Researcher: The starting design is an 84-residue minibinder against a type II toxin-antitoxin system RelE/ParE family toxin.

Target sequence: MASIIWTTLAKSDLKEIFKYIARDSLYYGESFVKKIQYETKKLKDFPKMGRIVPEFNDENLREIIFQNYRIIYKIRDEEVAILTIFHLARIIKFIK

Starting design: MSVEEFIKLLIKTAKKSKAHARFALRYMEQWLEDNADKLSRKELEKFLLVIKIFETELEEEEEEESEEELEEDIEEAMKKKKKQ

A model of the two together, with the target as the first chain:
Amino acid sequence: MASIIWTTLAKSDLKEIFKYIARDSLYYGESFVKKIQYETKKLKDFPKMGRIVPEFNDENLREIIFQNYRIIYKIRDEEVAILTIFHLARIIKFIK
Amino acid sequence: MSVEEFIKLLIKTAKKSKAHARFALRYMEQWLEDNADKLSRKELEKFLLVIKIFETELEEEEEEESEEELEEDIEEAMKKKKKQ
């Protein structure tokens, strides 16, 4: 059973997502965060459940996709590190 | 060279050492700033993801943080919203 750790960037991403959703609904913001935590907790028992991140082709760098978010994690010795939560819609601001 | 080939080269360089990874990250950030308008949506998405992954892997190893610490941070943010 692997332990789950969260990097500083991943924690910041989750807080930012919460703040964004909570502007419209505190309830949905809380619900979304809980769902993310639920999905990542599965990695304790099933660290290889996510698919390999196609950009890297690295067996230990994997992702879970949830509601247009890519939850990027890395399998390390006896732990799973949540690296970032990447939102597909955020790239729109770079497209002009 | 294609954007795919360029990304693969940068990832290969970054794996050599932390110093190479820091260089690759700075180079990617500058290159993207100069060239973002030339990329397709898919290419931009790949670049941004790779940059974010490099950033998080280059952070100093954090002290072990439990899910409880994450939950406490989120609860604090929720309390600030309720005080409105």
């Amino acid at each position: 059973m692997a332990s789950i750790i969260w990097t500083t960037l991943a924690k910041s991403d989750l807080k930012e997502i919460f703040k964004y959703i909570a502007r419209d609904s505190l309830y949905y913001g809380e619900s979304f965060v809980k769902k993310i935590q639920y999905e990542t907790k599965k990695l304790k028992d099933f660290p290889k459940m996510g698919r390999i991140v196609p950009e890297f082709n690295d067996e230990n760098l994997r992702e879970i996709i949830f509601q247009n978010y890519r939850i990027i994690y890395k399998i390390r010795d006896e732990e799973v590190a949540i690296l970032t939560i990447f939102h597909l819609a955020r790239i729109i601001k770079f497209i002009k | 060279m294609s954007v795919e080939e360029f990304i693969k080269l940068l990832i290969k360089t970054a794996k050599k050492s932390k110093a190479h990874a820091r260089f690759a990250l700075r180079y990617m950030e500058q290159w993207l700033e100069d060239n973002a308008d030339k990329l397709s949506r898919k290419e931009l998405e790949k670049f941004l993801l790779v940059i974010k992954i490099f950033e998080t892997e280059l952070e100093e190893e954090e002290e072990e943080e439990s899910e409880e610490e994450l939950e406490e941070d989120i609860e604090e943010a929720m309390k600030k919203k309720k005080k409105q």

How does it sit?

Modeller: Every structure and binding effect here is a model prediction, so experiments might disagree. The binder's third helix lays L48, L49 and I53 across a hydrophobic target surface that includes F56, I72, F86 and I91, while its K52 pairs with target D13. A loop passes target K11, and the fourth helix runs along target K15 and F18.

Researcher: Does E65Y, in that loop, make a better binder?

Modeller: Yes, by prediction. The glutamate formed a salt bridge with target K11. Tyrosine hydrogen-bonds to that lysine, packs against W6, T7 and T8, and pairs its backbone with W6. The broad ring probably seats the loop against this strand. This candidate becomes the reference, the best design so far, on which further edits build.

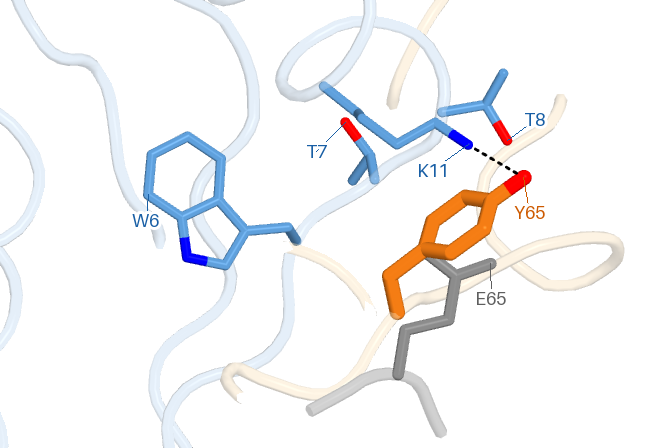
E65Y beside target W6, T7, T8 and K11, with the old side chain gray, the new one orange and target residues blue. These views use one predicted model apiece and draw its polar contacts as dashes; the text goes by what most predictions agree on, which may be fewer bonds.

Researcher: Does E60A, in helix three, retain, exceed or fall short of the reference's binding?

Modeller: It retains it in the model. The glutamate had no lasting target contact, and alanine only grazes target T7 and R76, so little changes. The reference stays.

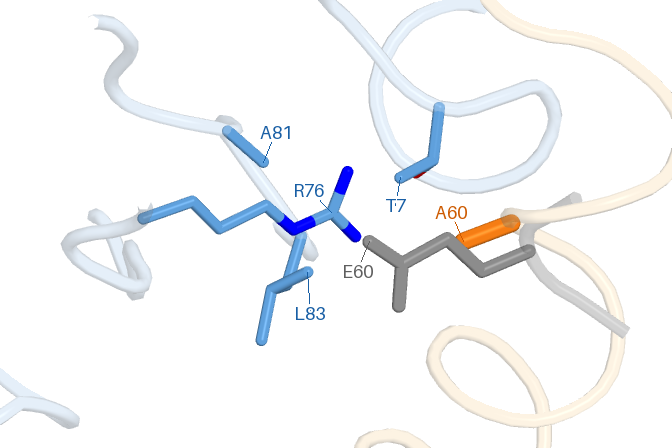
E60A with target T7, R76, A81 and L83.

Researcher: Which way does binding move with T56G and E64V?

Modeller: Predicted binding moves upward, and both are kept. In helix three, glycine gives up most of threonine's packing against target T7 and L83. In the loop, valine still touches target I5, shedding a salt bridge to R76 but also a like-charge neighbour, E79. A hydrophobic side chain plausibly suits I5, though neither edit can be credited alone.

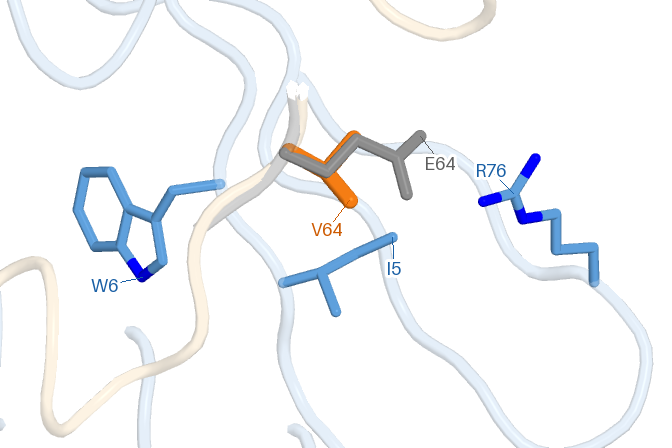
E64V with target I5, W6 and R76.

Researcher: Your verdict on Y65W with K82F: tighter, looser or the same?

Modeller: About the same, as computed, so neither is adopted. Tryptophan preserves the backbone pairing with target W6 and hydrogen-bonds to T8 instead of K11, suggesting another aromatic can serve. In helix four, phenylalanine still touches target L26 but loses lysine's salt bridge to E30.

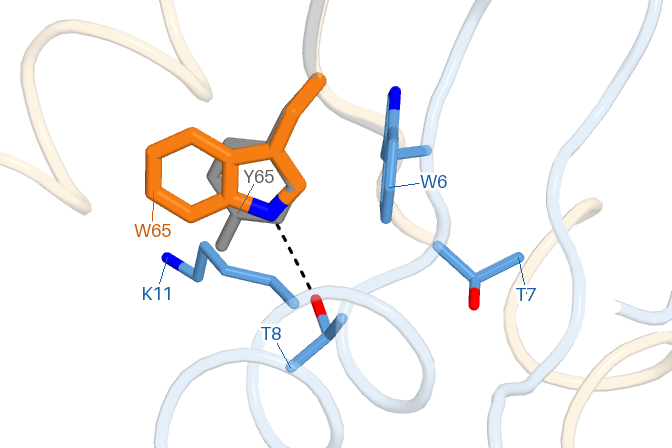
Y65W with target W6, T7, T8 and K11.

Researcher: Does I53V improve the binder?

Modeller: The prediction says yes, and it joins the reference. Valine in helix three keeps target F56 and L61 but lets go of I72. Binder K52 loses its salt bridge, while binder E63 gains a backbone bond with target T8. The smaller side chain may let the binder settle differently.

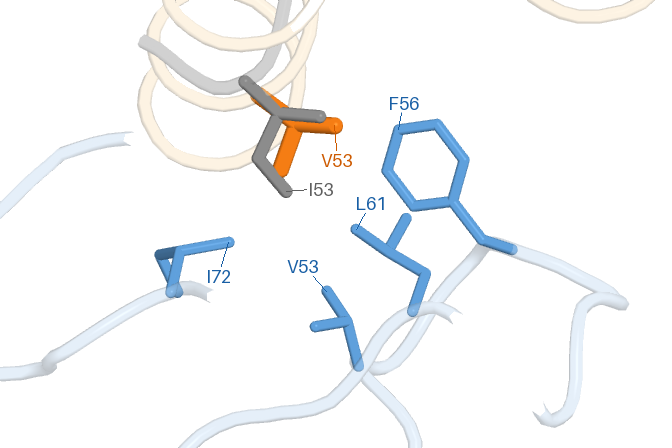
Binder I53V with target V53, F56, L61 and I72.

Researcher: How do V50M and Y65E together compare with the reference?

Modeller: They fall far short in predicted binding and are dropped. Methionine in helix three touches target F56 as valine did, but glutamate loses all of tyrosine's steady contacts, and binder E63's backbone pairing with target T8 goes too. The loosened loop is the likelier cause, given the earlier gain from E65Y alone.

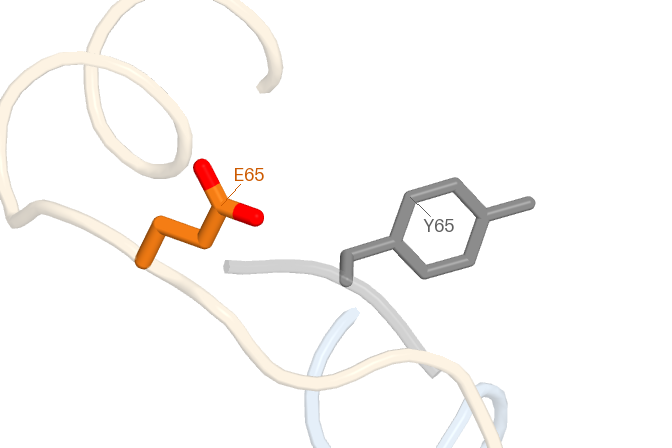
Y65E, with the old binder overlaid on the new pose and no target residue near enough to draw.

Researcher: Where do L32I and V53I take binding?

Modeller: Downward in the model, so the reference holds. Position 32, in helix two, loses a faint touch on target I95. Isoleucine at 53 regains target I72, while binder L48 loses target L88. The decline fits the earlier preference for valine, although L32I may contribute.

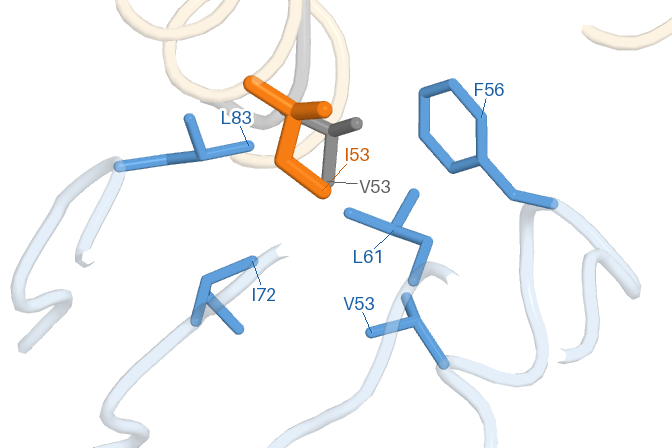
Binder V53I with target V53, F56, L61, I72 and L83.

Researcher: Tighter, looser or unchanged with Y65Q and K81I?

Modeller: Much looser, by prediction, and neither is kept. Glutamine still hydrogen-bonds to target K11 but loses T8 and the backbone pairing with W6. Isoleucine in helix four keeps target F18 and trades L26 for K19. The edits are confounded, but a bond to K11 seems insufficient to hold the loop.

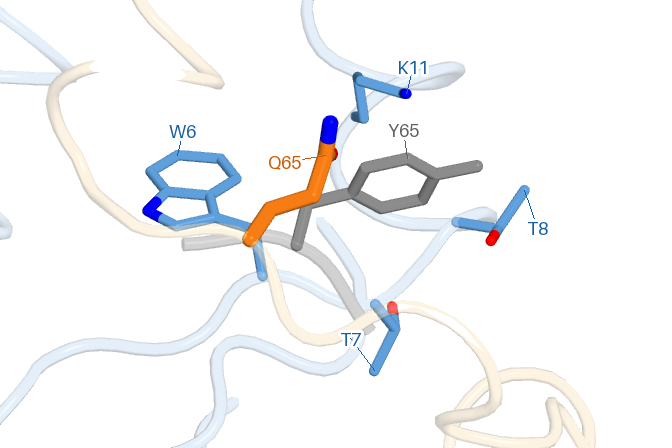
Y65Q with target W6, T7, T8 and K11.

Researcher: Is the binder better with V50Q and Y65L?

Modeller: No, it is predicted to be far worse, and the reference stands. Glutamine still meets target F56, but brings a polar group to a hydrophobic ring, and binder I11 loses that contact. Leucine keeps the W6 backbone bond and the packing on target T8 and K11, without the K11 hydrogen bond. Either edit could be responsible, though every large drop so far involves losing the aromatic at 65.

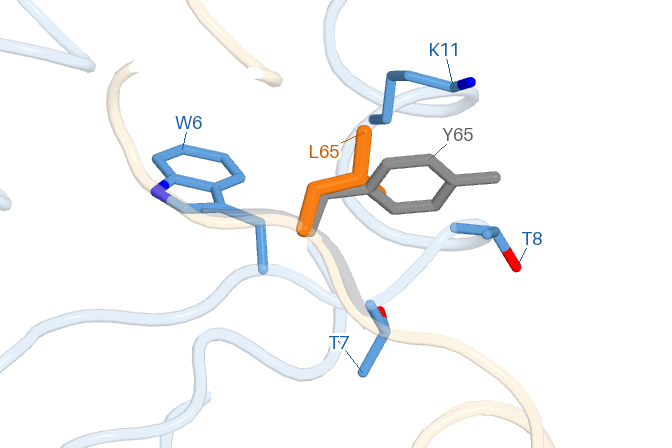
Y65L with target W6, T7, T8 and K11.

Researcher: Do E61D and E63D match, beat or trail the reference?

Modeller: They beat it in the model and are carried forward. At the end of helix three, D61 forms a salt bridge with target R76, where glutamate had no steady partner. In the loop, D63 keeps one of two backbone bonds to target T8. The shorter acid may be better placed for the arginine, but its share isn't isolated.

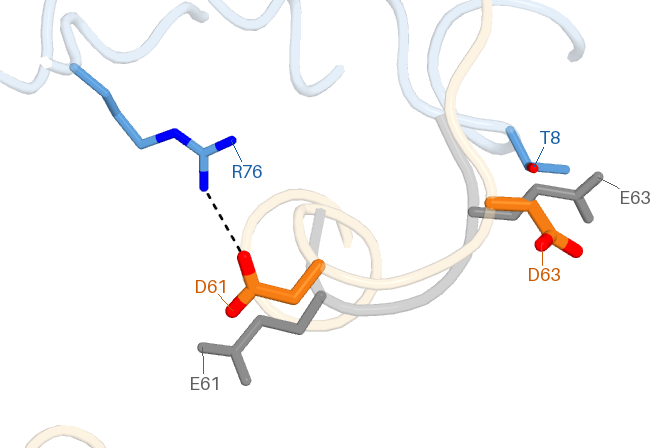
E63D and E61D with target T8 and R76.

Researcher: Which direction does binding go with E60A plus A77M?

Modeller: Up, as computed, and both enter the reference. E60 by now has salt bridges to target K74 and R76, which alanine exchanges for a backbone hydrogen bond to R76. In helix four, methionine reaches past alanine's contact with target K15 to F18. That added hydrophobic packing may help, but E60A was neutral in a different setting, so the credit remains uncertain.

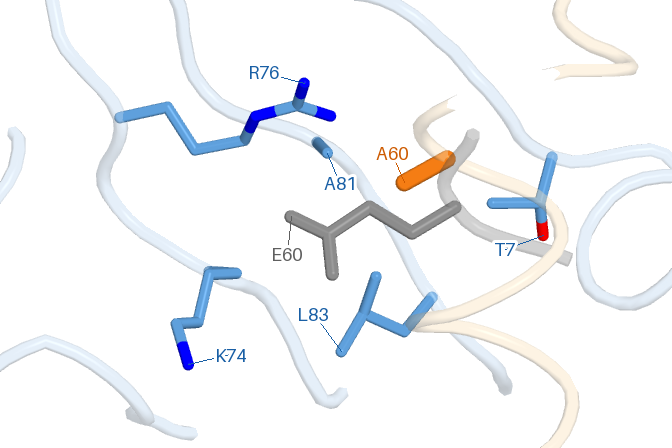
E60A with target T7, K74, R76, A81 and L83.

Researcher: What's the verdict on E45N with K52R, both in helix three?

Modeller: Predicted binding is about the same, so neither stays. Asparagine hydrogen-bonds to the backbone of target L88, which glutamate only brushed. Arginine keeps lysine's packing and its D13 salt bridge, present again in the reference, and adds a hydrogen bond to target T84. These exchanges bring no evident net gain.

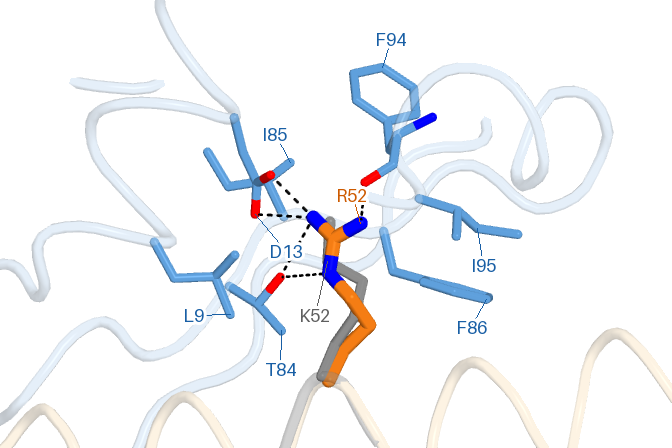
K52R with target L9, D13, T84, I85, F86, F94 and I95.

Researcher: Does E29N make a better binder?

Modeller: No, the model finds it no different. Neither side chain at this helix-two position holds a target contact, and the reference is unchanged.

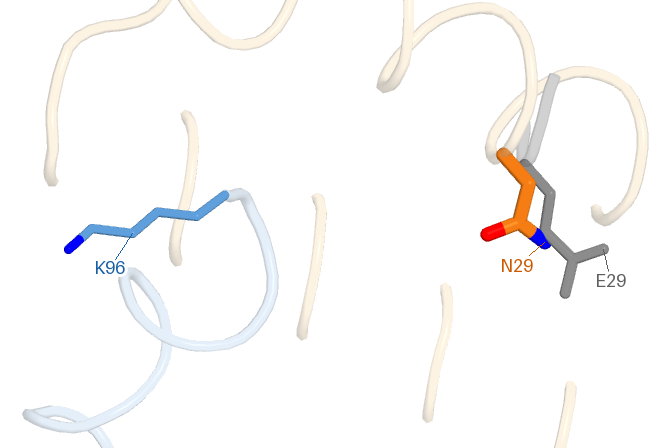
E29N with target K96.

Researcher: Does K52R alone retain, exceed or fall short of the reference's binding?

Modeller: It is expected to retain it, and is not adopted. Arginine again adds the bond to target T84. Both long cations lie across target L9 and F86 and reach D13, which may make them interchangeable.

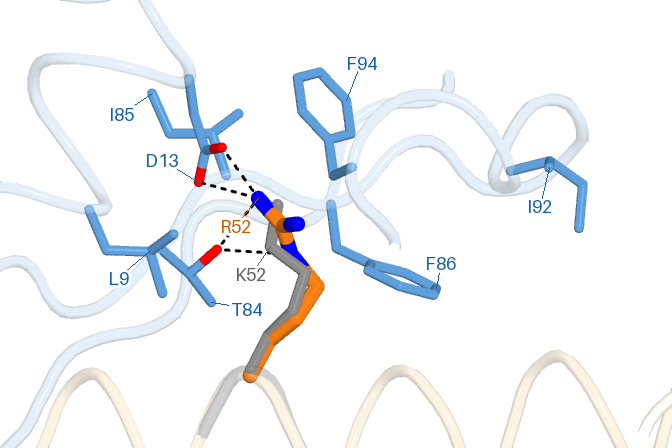
K52R with target L9, D13, T84, I85, F86, I92 and F94.

Researcher: How does binding shift with A36I and I74M?

Modeller: It stays flat in the prediction, and so the reference remains. Isoleucine gives helix two a contact with target I95. Methionine in helix four adds target V33 to L14 and K15. The contacts don't explain why this extra packing brings nothing.

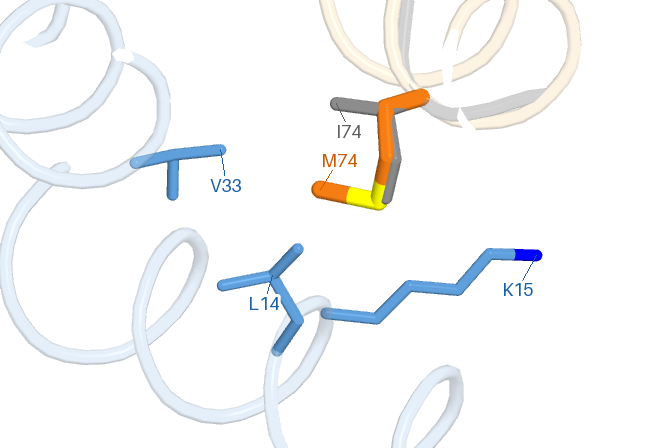
I74M with target L14, K15 and V33.

Researcher: And L48M: tighter, looser or the same?

Modeller: Much the same, as modelled, and it isn't kept. Methionine in helix three holds target F86 and I91 but loses F94. This patch apparently accepts either hydrophobic side chain.

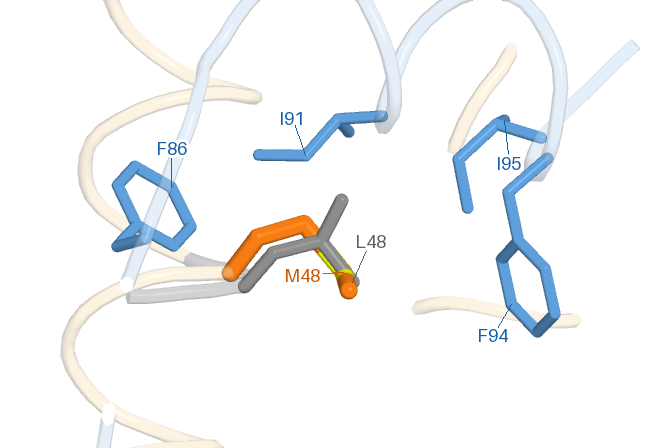
L48M with target F86, I91, F94 and I95.

Researcher: Does E29T improve binding?

Modeller: No, predicted binding is about level, leaving the reference in place. Threonine, like glutamate, finds no steady target partner.

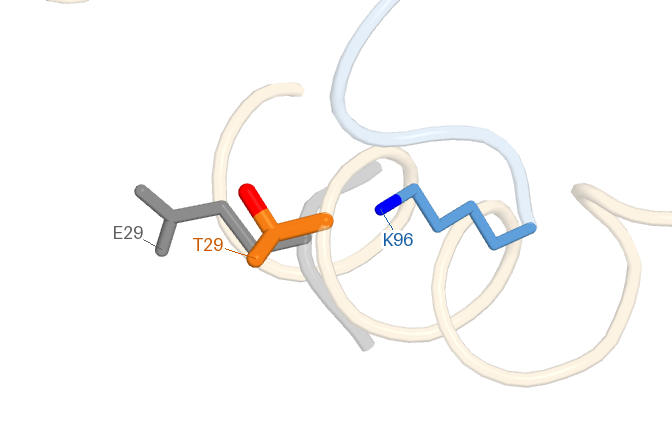
E29T with target K96.

Researcher: Which design is best overall?

Modeller: The one carrying I53V, T56G, E60A, E61D, E63D, E64V, E65Y and A77M. It is predicted to bind far better than the start, with a confidently modelled interface.

Final sequence: MSVEEFIKLLIKTAKKSKAHARFALRYMEQWLEDNADKLSRKELEKFLLVIKVFEGELEADEDVYSEEELEEDIEEMMKKKKKQ

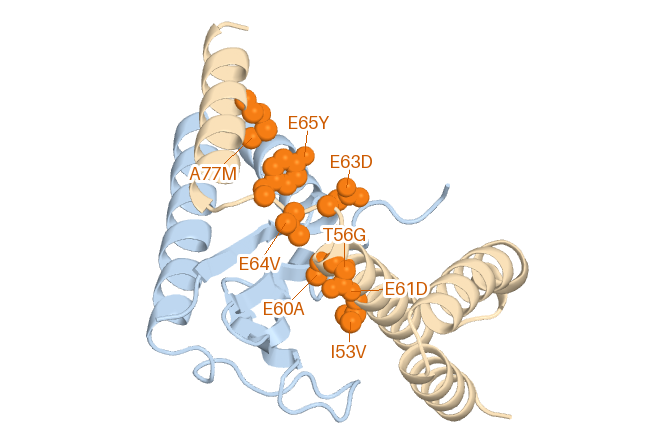
The whole final complex, with the target pale blue, the binder pale orange and side chains that differ from the start as orange spheres.

Researcher: What does this target want from a binder?

Modeller: The predictions favor an aromatic at binder position 65, with its backbone paired to target W6 and its ring against K11. Helix three needs hydrophobic side chains at 48, 49, 50 and 53 for the surface around target F56 and F86, with valine preferred to isoleucine at 53, and lysine or arginine at 52 facing target D13. Small residues at 56 and 60, aspartates at 61 and 63, valine at 64 and methionine at 77 are favored too, though each arrived in a pair.

The predictions argue against glutamate at 65 and, less directly, against glutamine or leucine there. They offer little reason to alter position 29 or to add bulk at 36 and 74.